Designing a minibinder against a cyanobacterial cupin

How can a small helical protein grip a site that mixes hydrophobic strands with proline-rich loops and charged side chains? It must cover the nonpolar patches closely, while offering partners to any polar groups it takes away from water. The target here is a cupin domain-containing protein from Cyanobacteriota, possibly one domain of it, and the binder has 79 residues. Every structure and binding verdict below comes from computation, not experiment.

Target sequence: MTQSFNSKQAEIIVVRPDPHIITNHSLSSFVGLSATTAGTQGIAMEFIILPPGAIAKPHLHPEHETVLYLLKGRVEVYYGEGLQQCQVCKAGDFIFTPPGVPHQPRNLSTTEPVYAIAARNRPDEQEESVPYIQHSRTDA

Starting binder: EKIELSKEEFFKLIRENLDEVYEKFADHYGIELLEETKEAFAKFVEKEAVKNKPILVVLINILEEVLGIEIKDNLEAFQ

Modelled complex:
Amino acid sequence: MTQSFNSKQAEIIVVRPDPHIITNHSLSSFVGLSATTAGTQGIAMEFIILPPGAIAKPHLHPEHETVLYLLKGRVEVYYGEGLQQCQVCKAGDFIFTPPGVPHQPRNLSTTEPVYAIAARNRPDEQEESVPYIQHSRTDA
Amino acid sequence: EKIELSKEEFFKLIRENLDEVYEKFADHYGIELLEETKEAFAKFVEKEAVKNKPILVVLINILEEVLGIEIKDNLEAFQ
Repeated sequence: MTQSFNSKQAEIIVVRPDPHIITNHSLSSFVGLSATTAGTQGIAMEFIILPPGAIAKPHLHPEHETVLYLLKGRVEVYYGEGLQQCQVCKAGDFIFTPPGVPHQPRNLSTTEPVYAIAARNRPDEQEESVPYIQHSRTDA
Repeated sequence: EKIELSKEEFFKLIRENLDEVYEKFADHYGIELLEETKEAFAKFVEKEAVKNKPILVVLINILEEVLGIEIKDNLEAFQ
């Protein structure tokens, strides 16, 4: 049997960063692979920068999985209900963020950025992200 | 009526407008706007961001919005 290819589906797509494709609500500095840039149908991949001293706003992704690989730096990720749990991640680490888990990455270095590659099981470059709002309580 | 800026002029404008630039930068990247991290941002811009074309484009766009101008997008002039 001879396998046939649709010409639209037969090409390897190489995307070079386009700095003018900008995402909101994300640590992303640019989109690498998406439905828009490469015709993906189930995944997207982006490059993420967390500047020195930056504390990301708490958020969650209700419907998609996110995986990350840290290329540079060290990040503290607060997560879970009330952001009471913490994982410290460094260059070389792989991170999985399940759907619906509130999280807040913090880069406590005052000199070095965090660089990461992220991928999601959604094809678009817009991240479905929901702010996580903690209700303050009087502690004493 | 695009404005051509040298690297030095660009950073001067960033410094003169640092509060508003930092606020918009923080909003773009989804970070908390804290006074204690503004100095880290300023150092990052002066030291590292010009080496990163996507970040430089974001900063150019922010400065255009803050000043109400159009800046010639010549990334090579900033590196």

All mutations are in the binder. Each variant is built on, and compared with, the best design so far, called the baseline.

1. What happens with Y29F + P54L, which removes a hydroxyl from helix 1 and a proline from helix 3? Result: the variant is predicted to bind more tightly and becomes the baseline. The binder shifts, and its residue 29 leaves target Leu27 for target Ile48 and Ile49. Binder Leu54 trades target Pro19 and Ser29 for Pro17 and Phe47, keeping Phe30. Both side chains plausibly suit these hydrophobic strands, though their contributions cannot be separated.

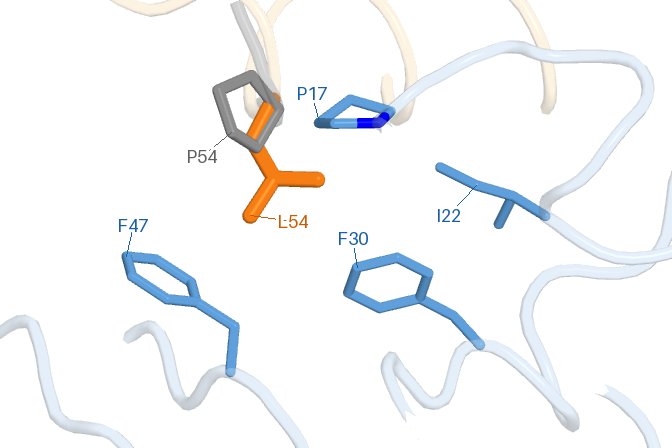
P54L near target Pro17, Phe30 and Phe47, with the old binder laid onto the new pose, the old side chain gray, the new one orange and target residues blue. The close-ups each come from a single predicted structure, whose polar contacts are dashed; the text goes by what most predictions agree on, which may be fewer bonds.

2. How does F25Q + E32K + F41L fare, replacing two rings and reversing a charge? Result: it underperforms badly in silico, and the baseline stands. No reliable pose emerges. In the baseline, binder Phe25 covers target Ile49 and Pro51, Phe41 also meets that proline, and Glu32 pairs backbones with target Ile55 beside target Lys57. Lost aromatic packing or lysine facing lysine could each be responsible.

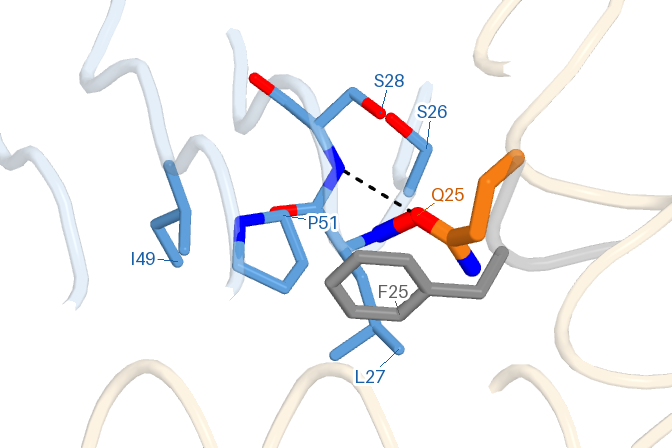
F25Q with target Leu27, Ile49 and Pro51.

3. What if the hydroxyl returns alongside two helix 3 mutations, in F29Y + N61L + I62R? Result: predicted binding is much weaker, so none is kept. In a shifted pose, binder Tyr29 leaves target Ile48 and Ile49 and only grazes target residues 55 to 57. Binder Leu61 keeps target Pro19 but swaps Leu27 for His25, while Arg62 merely brushes the leucine that Ile62 covered. Added polarity at two nonpolar contacts may explain the loss.

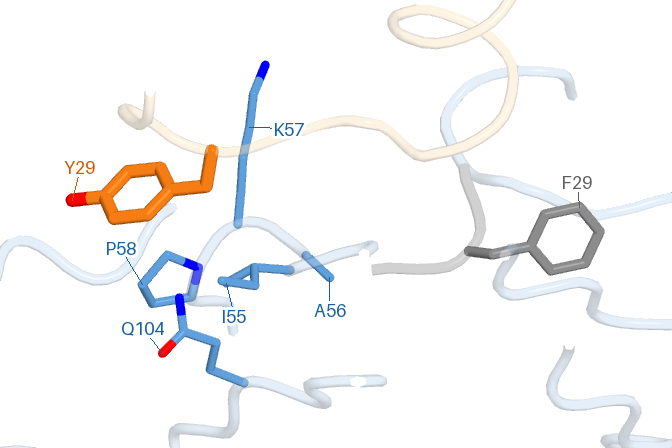
F29Y with target Ile55, Ala56 and Lys57, the old binder laid onto the new pose.

4. Where does F25L + E32N + N61F lead? Result: it falls far behind in silico and is dropped. The model cannot place the binder with confidence. The mutations take the binder's ring off target Ile49 and Pro51, remove an acid near target Lys57, and add bulk where binder Asn61 meets target Pro19 and Leu27. Without a pose, blame cannot be assigned.

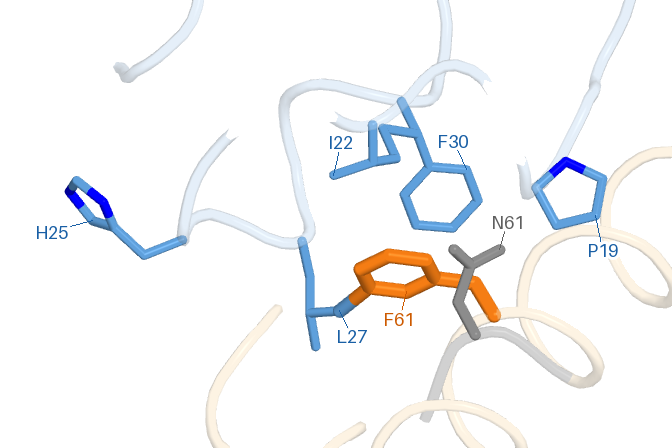
N61F with target Pro19, His25 and Leu27.

5. What about two larger side chains and a smaller one, in F25W + I55V + I60Y? Result: the variant is predicted to bind more weakly, and the baseline stays. Binder Trp25 still covers target Ile49 and Pro51, but Val55 loses target Tyr115 and Tyr60 loses target Pro19. Binder Phe29 also comes off target Ile48 and Ile49, perhaps because the bulkier ring nearby disturbs it.

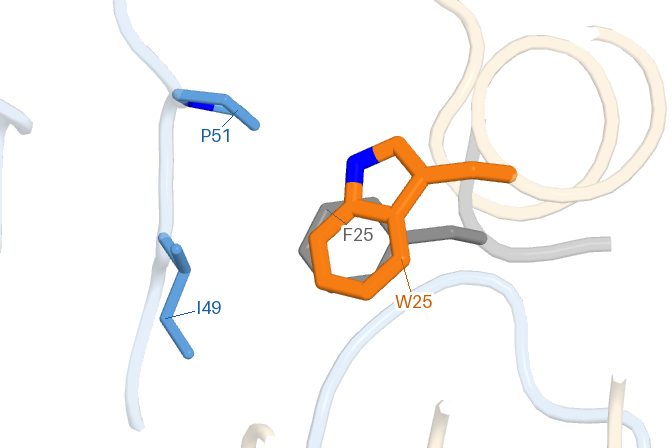
F25W with target Ile49 and Pro51.

6. How do F44M + K47F + V58A, in helices 2 and 3, compare? Result: they underperform by a wide margin in silico and are set aside. Binder Met44 keeps target Pro51, Pro52 and Pro113 but not Ile49 or Tyr115. Binder Phe47 finds no stable partner, whereas Lys47 forms a salt bridge with target Glu112. Trading that charge pair for an idle ring is a plausible cost, even though binder Ala58 reaches target Phe30.

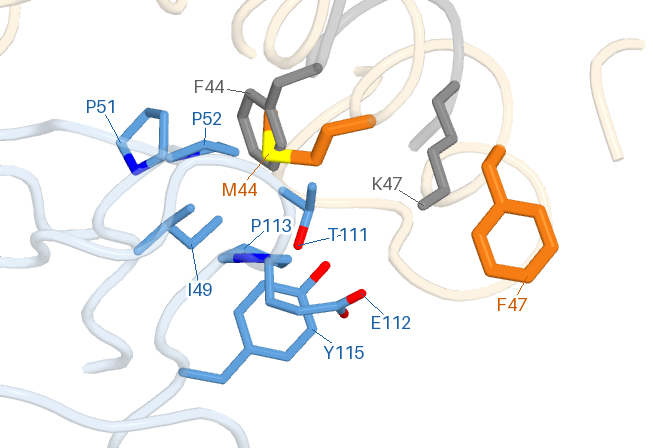
F44M + K47F with target Pro51, Pro52, Glu112 and Pro113.

7. What follows from L34M + N52W + L54G, which enlarges two loop residues and strips a helix side chain? Result: much weaker binding is predicted, leaving the baseline in place. The binder repositions. Its Met34 gains a backbone hydrogen bond with target Gly53, and its Trp52 lies against target Phe47 and Ile49. Binder Gly54, however, cannot cover target Pro17, Phe30 and Phe47 as leucine does, and helix 1 loses packing. The new contacts apparently do not compensate.

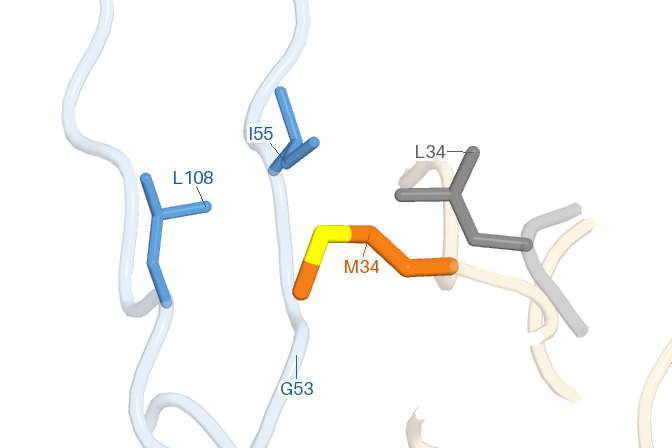
L34M with target Gly53, Ile55 and Leu108, the old binder laid onto the new pose.

8. What do the conservative mutations F25L + I60V do? Result: the pair underperforms heavily in silico and is not retained. Binder Val60 preserves the contact with target Pro19, but Leu25 loses target Ile49 and scarcely reaches Pro51. Binder Phe29 again slips off target Ile48 and Ile49. Position 25 is therefore the likelier cause, suggesting that hydrophobicity there needs the right shape too.

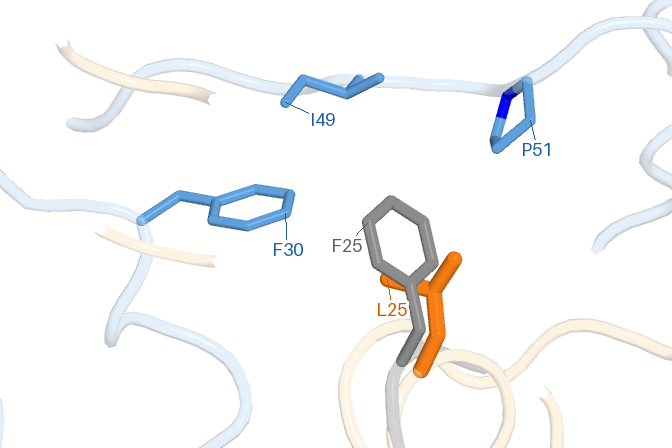
F25L with target Phe30, Ile49 and Pro51.

9. How does the binder respond to three smaller side chains, F44L + L54S + E65T? Result: it is predicted to bind far more weakly, so the baseline holds. In an altered pose, binder Leu44 retains only target Pro51 and Pro113. Binder Ser54 touches target Ile21 and Phe30 but gives up Pro17 and Phe47, and position 65 has no lasting contact either way. Thinner hydrophobic coverage is the probable cost.

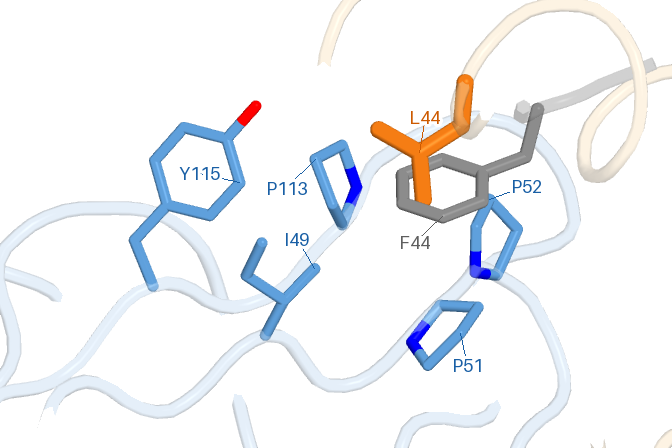
F44L with target Ile49, Pro51, Pro52, Pro113 and Tyr115.

10. What comes of F29Y + F44S + E64K, one mutation in each of three helices? Result: a large drop in silico, and the variant is discarded. The pose moves, taking binder Tyr29 from target Ile48 and Ile49 to Pro51. Binder Ser44 holds only target Pro52, and Lys64 loses the faint contact Glu64 has with target His25. Serine is probably too small and polar to cover the target's prolines.

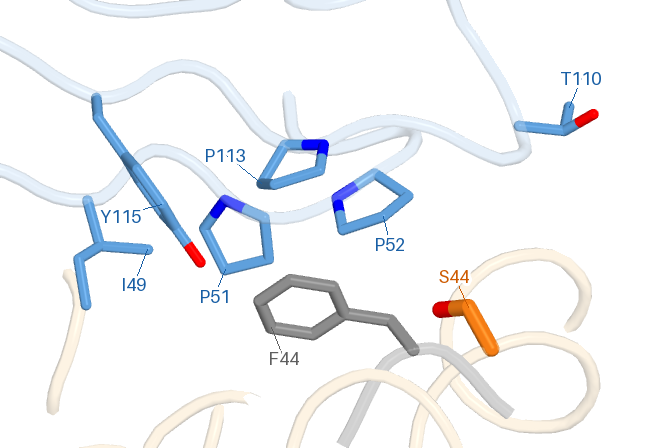
F44S with target Pro51, Pro52, Pro113 and Tyr115.

11. What is the effect of F29W + E70N, a larger ring and a neutralized loop residue? Result: the variant is predicted to bind much more weakly and goes no further. Binder Trp29 keeps target Ile48 and Ile49 and adds Ser28 and Pro51, while Asn70 loses only a glancing contact with target His25. Yet binder Glu32 stops packing against target Ile55 and Lys57. The larger ring may be unsettling the adjoining loop.

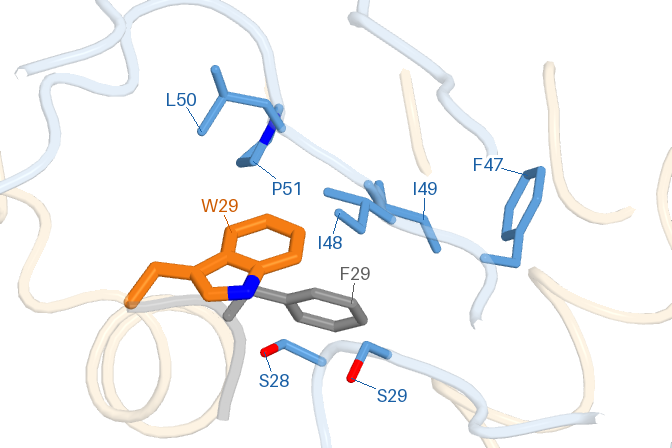
F29W with target Ser28, Ile48, Ile49 and Pro51.

12. What if two polar residues become methionine, in E48M + N61M? Result: the baseline far outperforms this variant in silico and remains. Binder Met48 rests against target Tyr115 but cannot reproduce the hydrogen bond from Glu48. Binder Met61 loses target Pro19 and Leu27 without finding a replacement. Both positions may be better served by polar side chains.

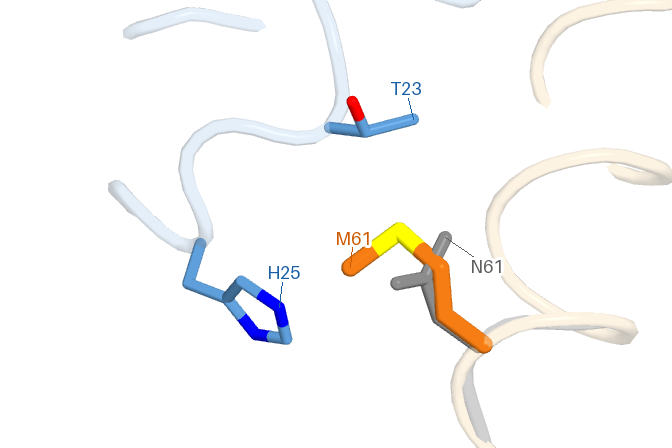
N61M with target Thr23 and His25, the old binder laid onto the new pose.

13. How does E48L + L54I fare, removing a charge and moving a side-chain branch? Result: predicted binding weakens sharply, and neither mutation is kept. Binder Leu48 meets target Pro52 and Pro113, forfeiting the hydrogen bond to target Tyr115. As the pose changes, binder Ile54 moves to target Ile22 and Ile49, away from Pro17, Phe30 and Phe47. Branching next to the backbone may fit that patch poorly, though the lost hydrogen bond could matter as much.

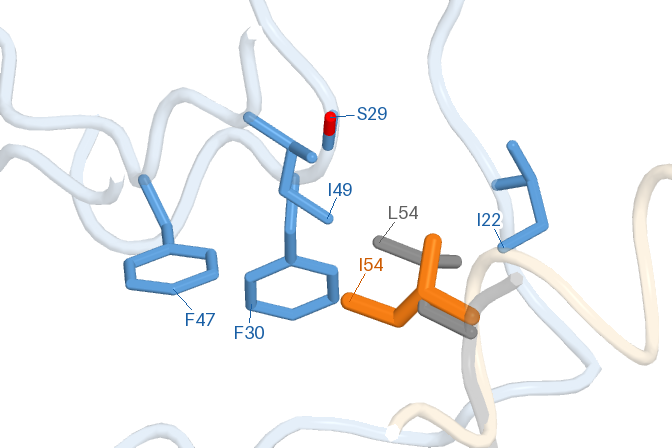
L54I with target Ile22, Phe30, Phe47 and Ile49, the old binder laid onto the new pose.

14. What about the polar substitutions H28R + T37N + N52E? Result: the variant outperforms the baseline in silico and replaces it. Binder Asn37 keeps threonine's contact with target Gly53 and adds a hydrogen bond to its backbone, while Glu52 settles against target Tyr115, which Asn52 only brushes. Binder Arg28 just skims target Ser28, where His28 covers target Leu27 and Phe30. Binder Asn61 and Glu64 gain hydrogen bonds to the target's Pro19 backbone and His20, respectively. Better polar pairing may outweigh the lost packing.

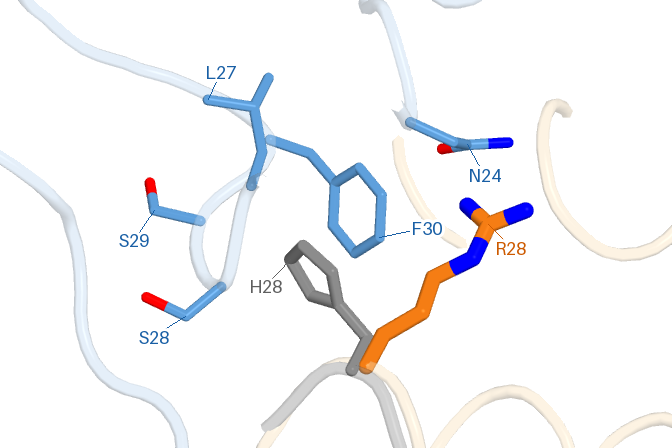
H28R with target Leu27, Ser28, Ser29 and Phe30.

15. What happens when L33V + F44M + I55V trims three hydrophobic residues? Result: tighter binding is predicted, and all three enter the baseline. Binder residue 33 has no steady contact before or after. Binder Met44 keeps the three target prolines but loses Tyr115, Val55 keeps that tyrosine but loses target Ile49, and Phe29 regains target Ile48. These contacts do not clearly explain the gain. F44M and I55V each appear in an earlier losing variant, so their value may depend on the accompanying mutations.

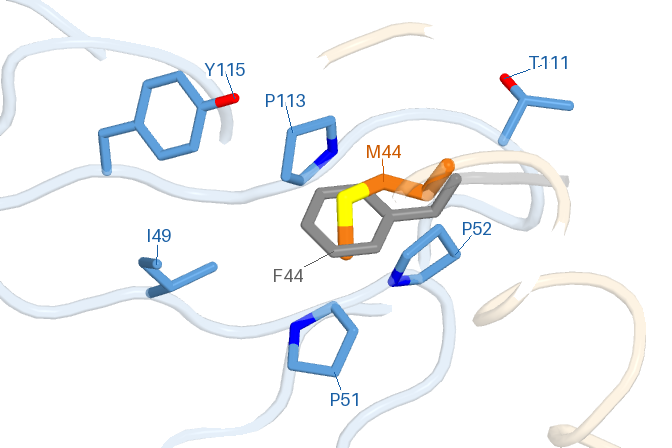
F44M with target Pro51, Pro52, Pro113 and Tyr115.

16. Where does R28Q + I31A + E70R leave the design? Result: far below the baseline in silico, so it is not adopted. In the current baseline, binder Arg28 hydrogen-bonds to target Ser29 and forms a salt bridge with target Glu46; Gln28 instead leans on target Leu27. Binder Ala31 barely reaches the loop that Ile31 covers at target Pro51, Ala54, Ile55 and Ala56. The pose shifts, and binder Glu32 loses its backbone bond with target Ile55. Binder Arg70 packs against target His20, apparently too little recompense.

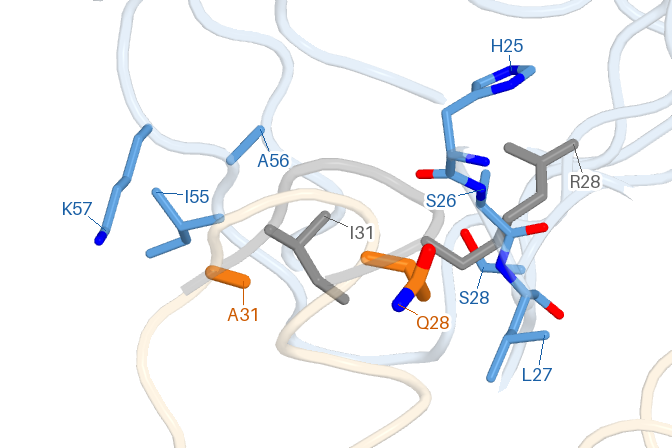
R28Q + I31A with target Leu27, Ser28, Ile55 and Ala56.

17. What if a negative charge moves from a loop into helix 3, through E52Q + V55E? Result: the variant is predicted to bind far more weakly, and the baseline is unchanged. No trustworthy pose is found. Binder Glu52 and Val55 both lie against target Tyr115 in the baseline. Burying a carboxylate in the valine's place is probably costly, though E52Q may contribute.

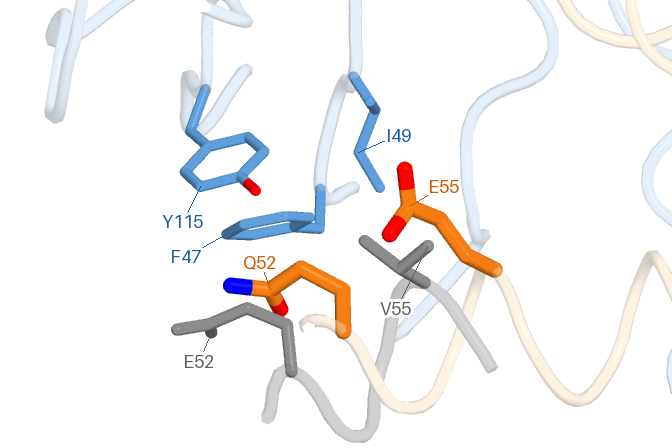
E52Q + V55E with target Phe47, Ile49 and Tyr115.

The best design is variant 15, carrying H28R + Y29F + L33V + T37N + F44M + N52E + P54L + I55V. It far outperforms the starting binder in silico, and its interface is modelled with confidence.

Final binder: EKIELSKEEFFKLIRENLDEVYEKFADRFGIEVLEENKEAFAKMVEKEAVKEKLVLVVLINILEEVLGIEIKDNLEAFQ

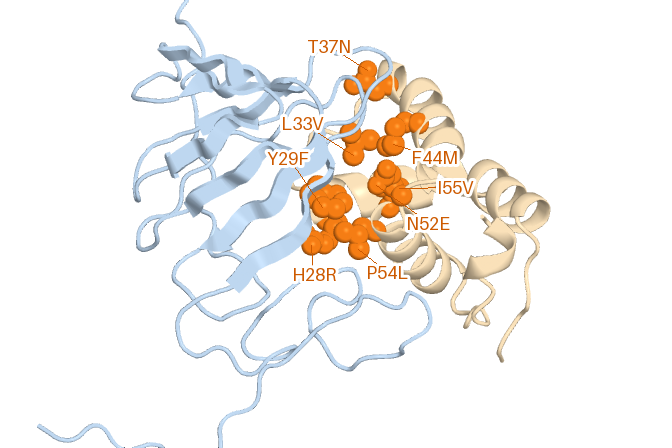
The final complex, with the target pale blue, the binder pale orange and side chains that differ from the start as orange spheres.

So what does this target want? Because mutations always come in groups, each preference is an inference. The predictions favor a closely fitted hydrophobic center: binder Phe25 and Phe29 over target Ile48, Ile49 and Pro51, methionine or phenylalanine at 44 over the target's prolines, Leu54 against target Pro17 and Phe47, and a nonpolar residue at 55 beside target Tyr115. They also favor binder Ile31 on the target's 51 to 56 loop, flanked by backbone hydrogen bonds from binder Gly30 and Glu32 to target Lys57 and Ile55.

Around that center, the predictions favor matched polar groups: binder Arg28 with target Glu46, Lys47 with target Glu112, Glu48 with target Lys72 and Tyr115, and Asn37 and Asn61 with the target's backbone. They disfavor resizing the rings at binder positions 25 and 29, putting very small residues at 31, 44 or 54, placing a charge at 55, and making 47, 48 or 61 hydrophobic.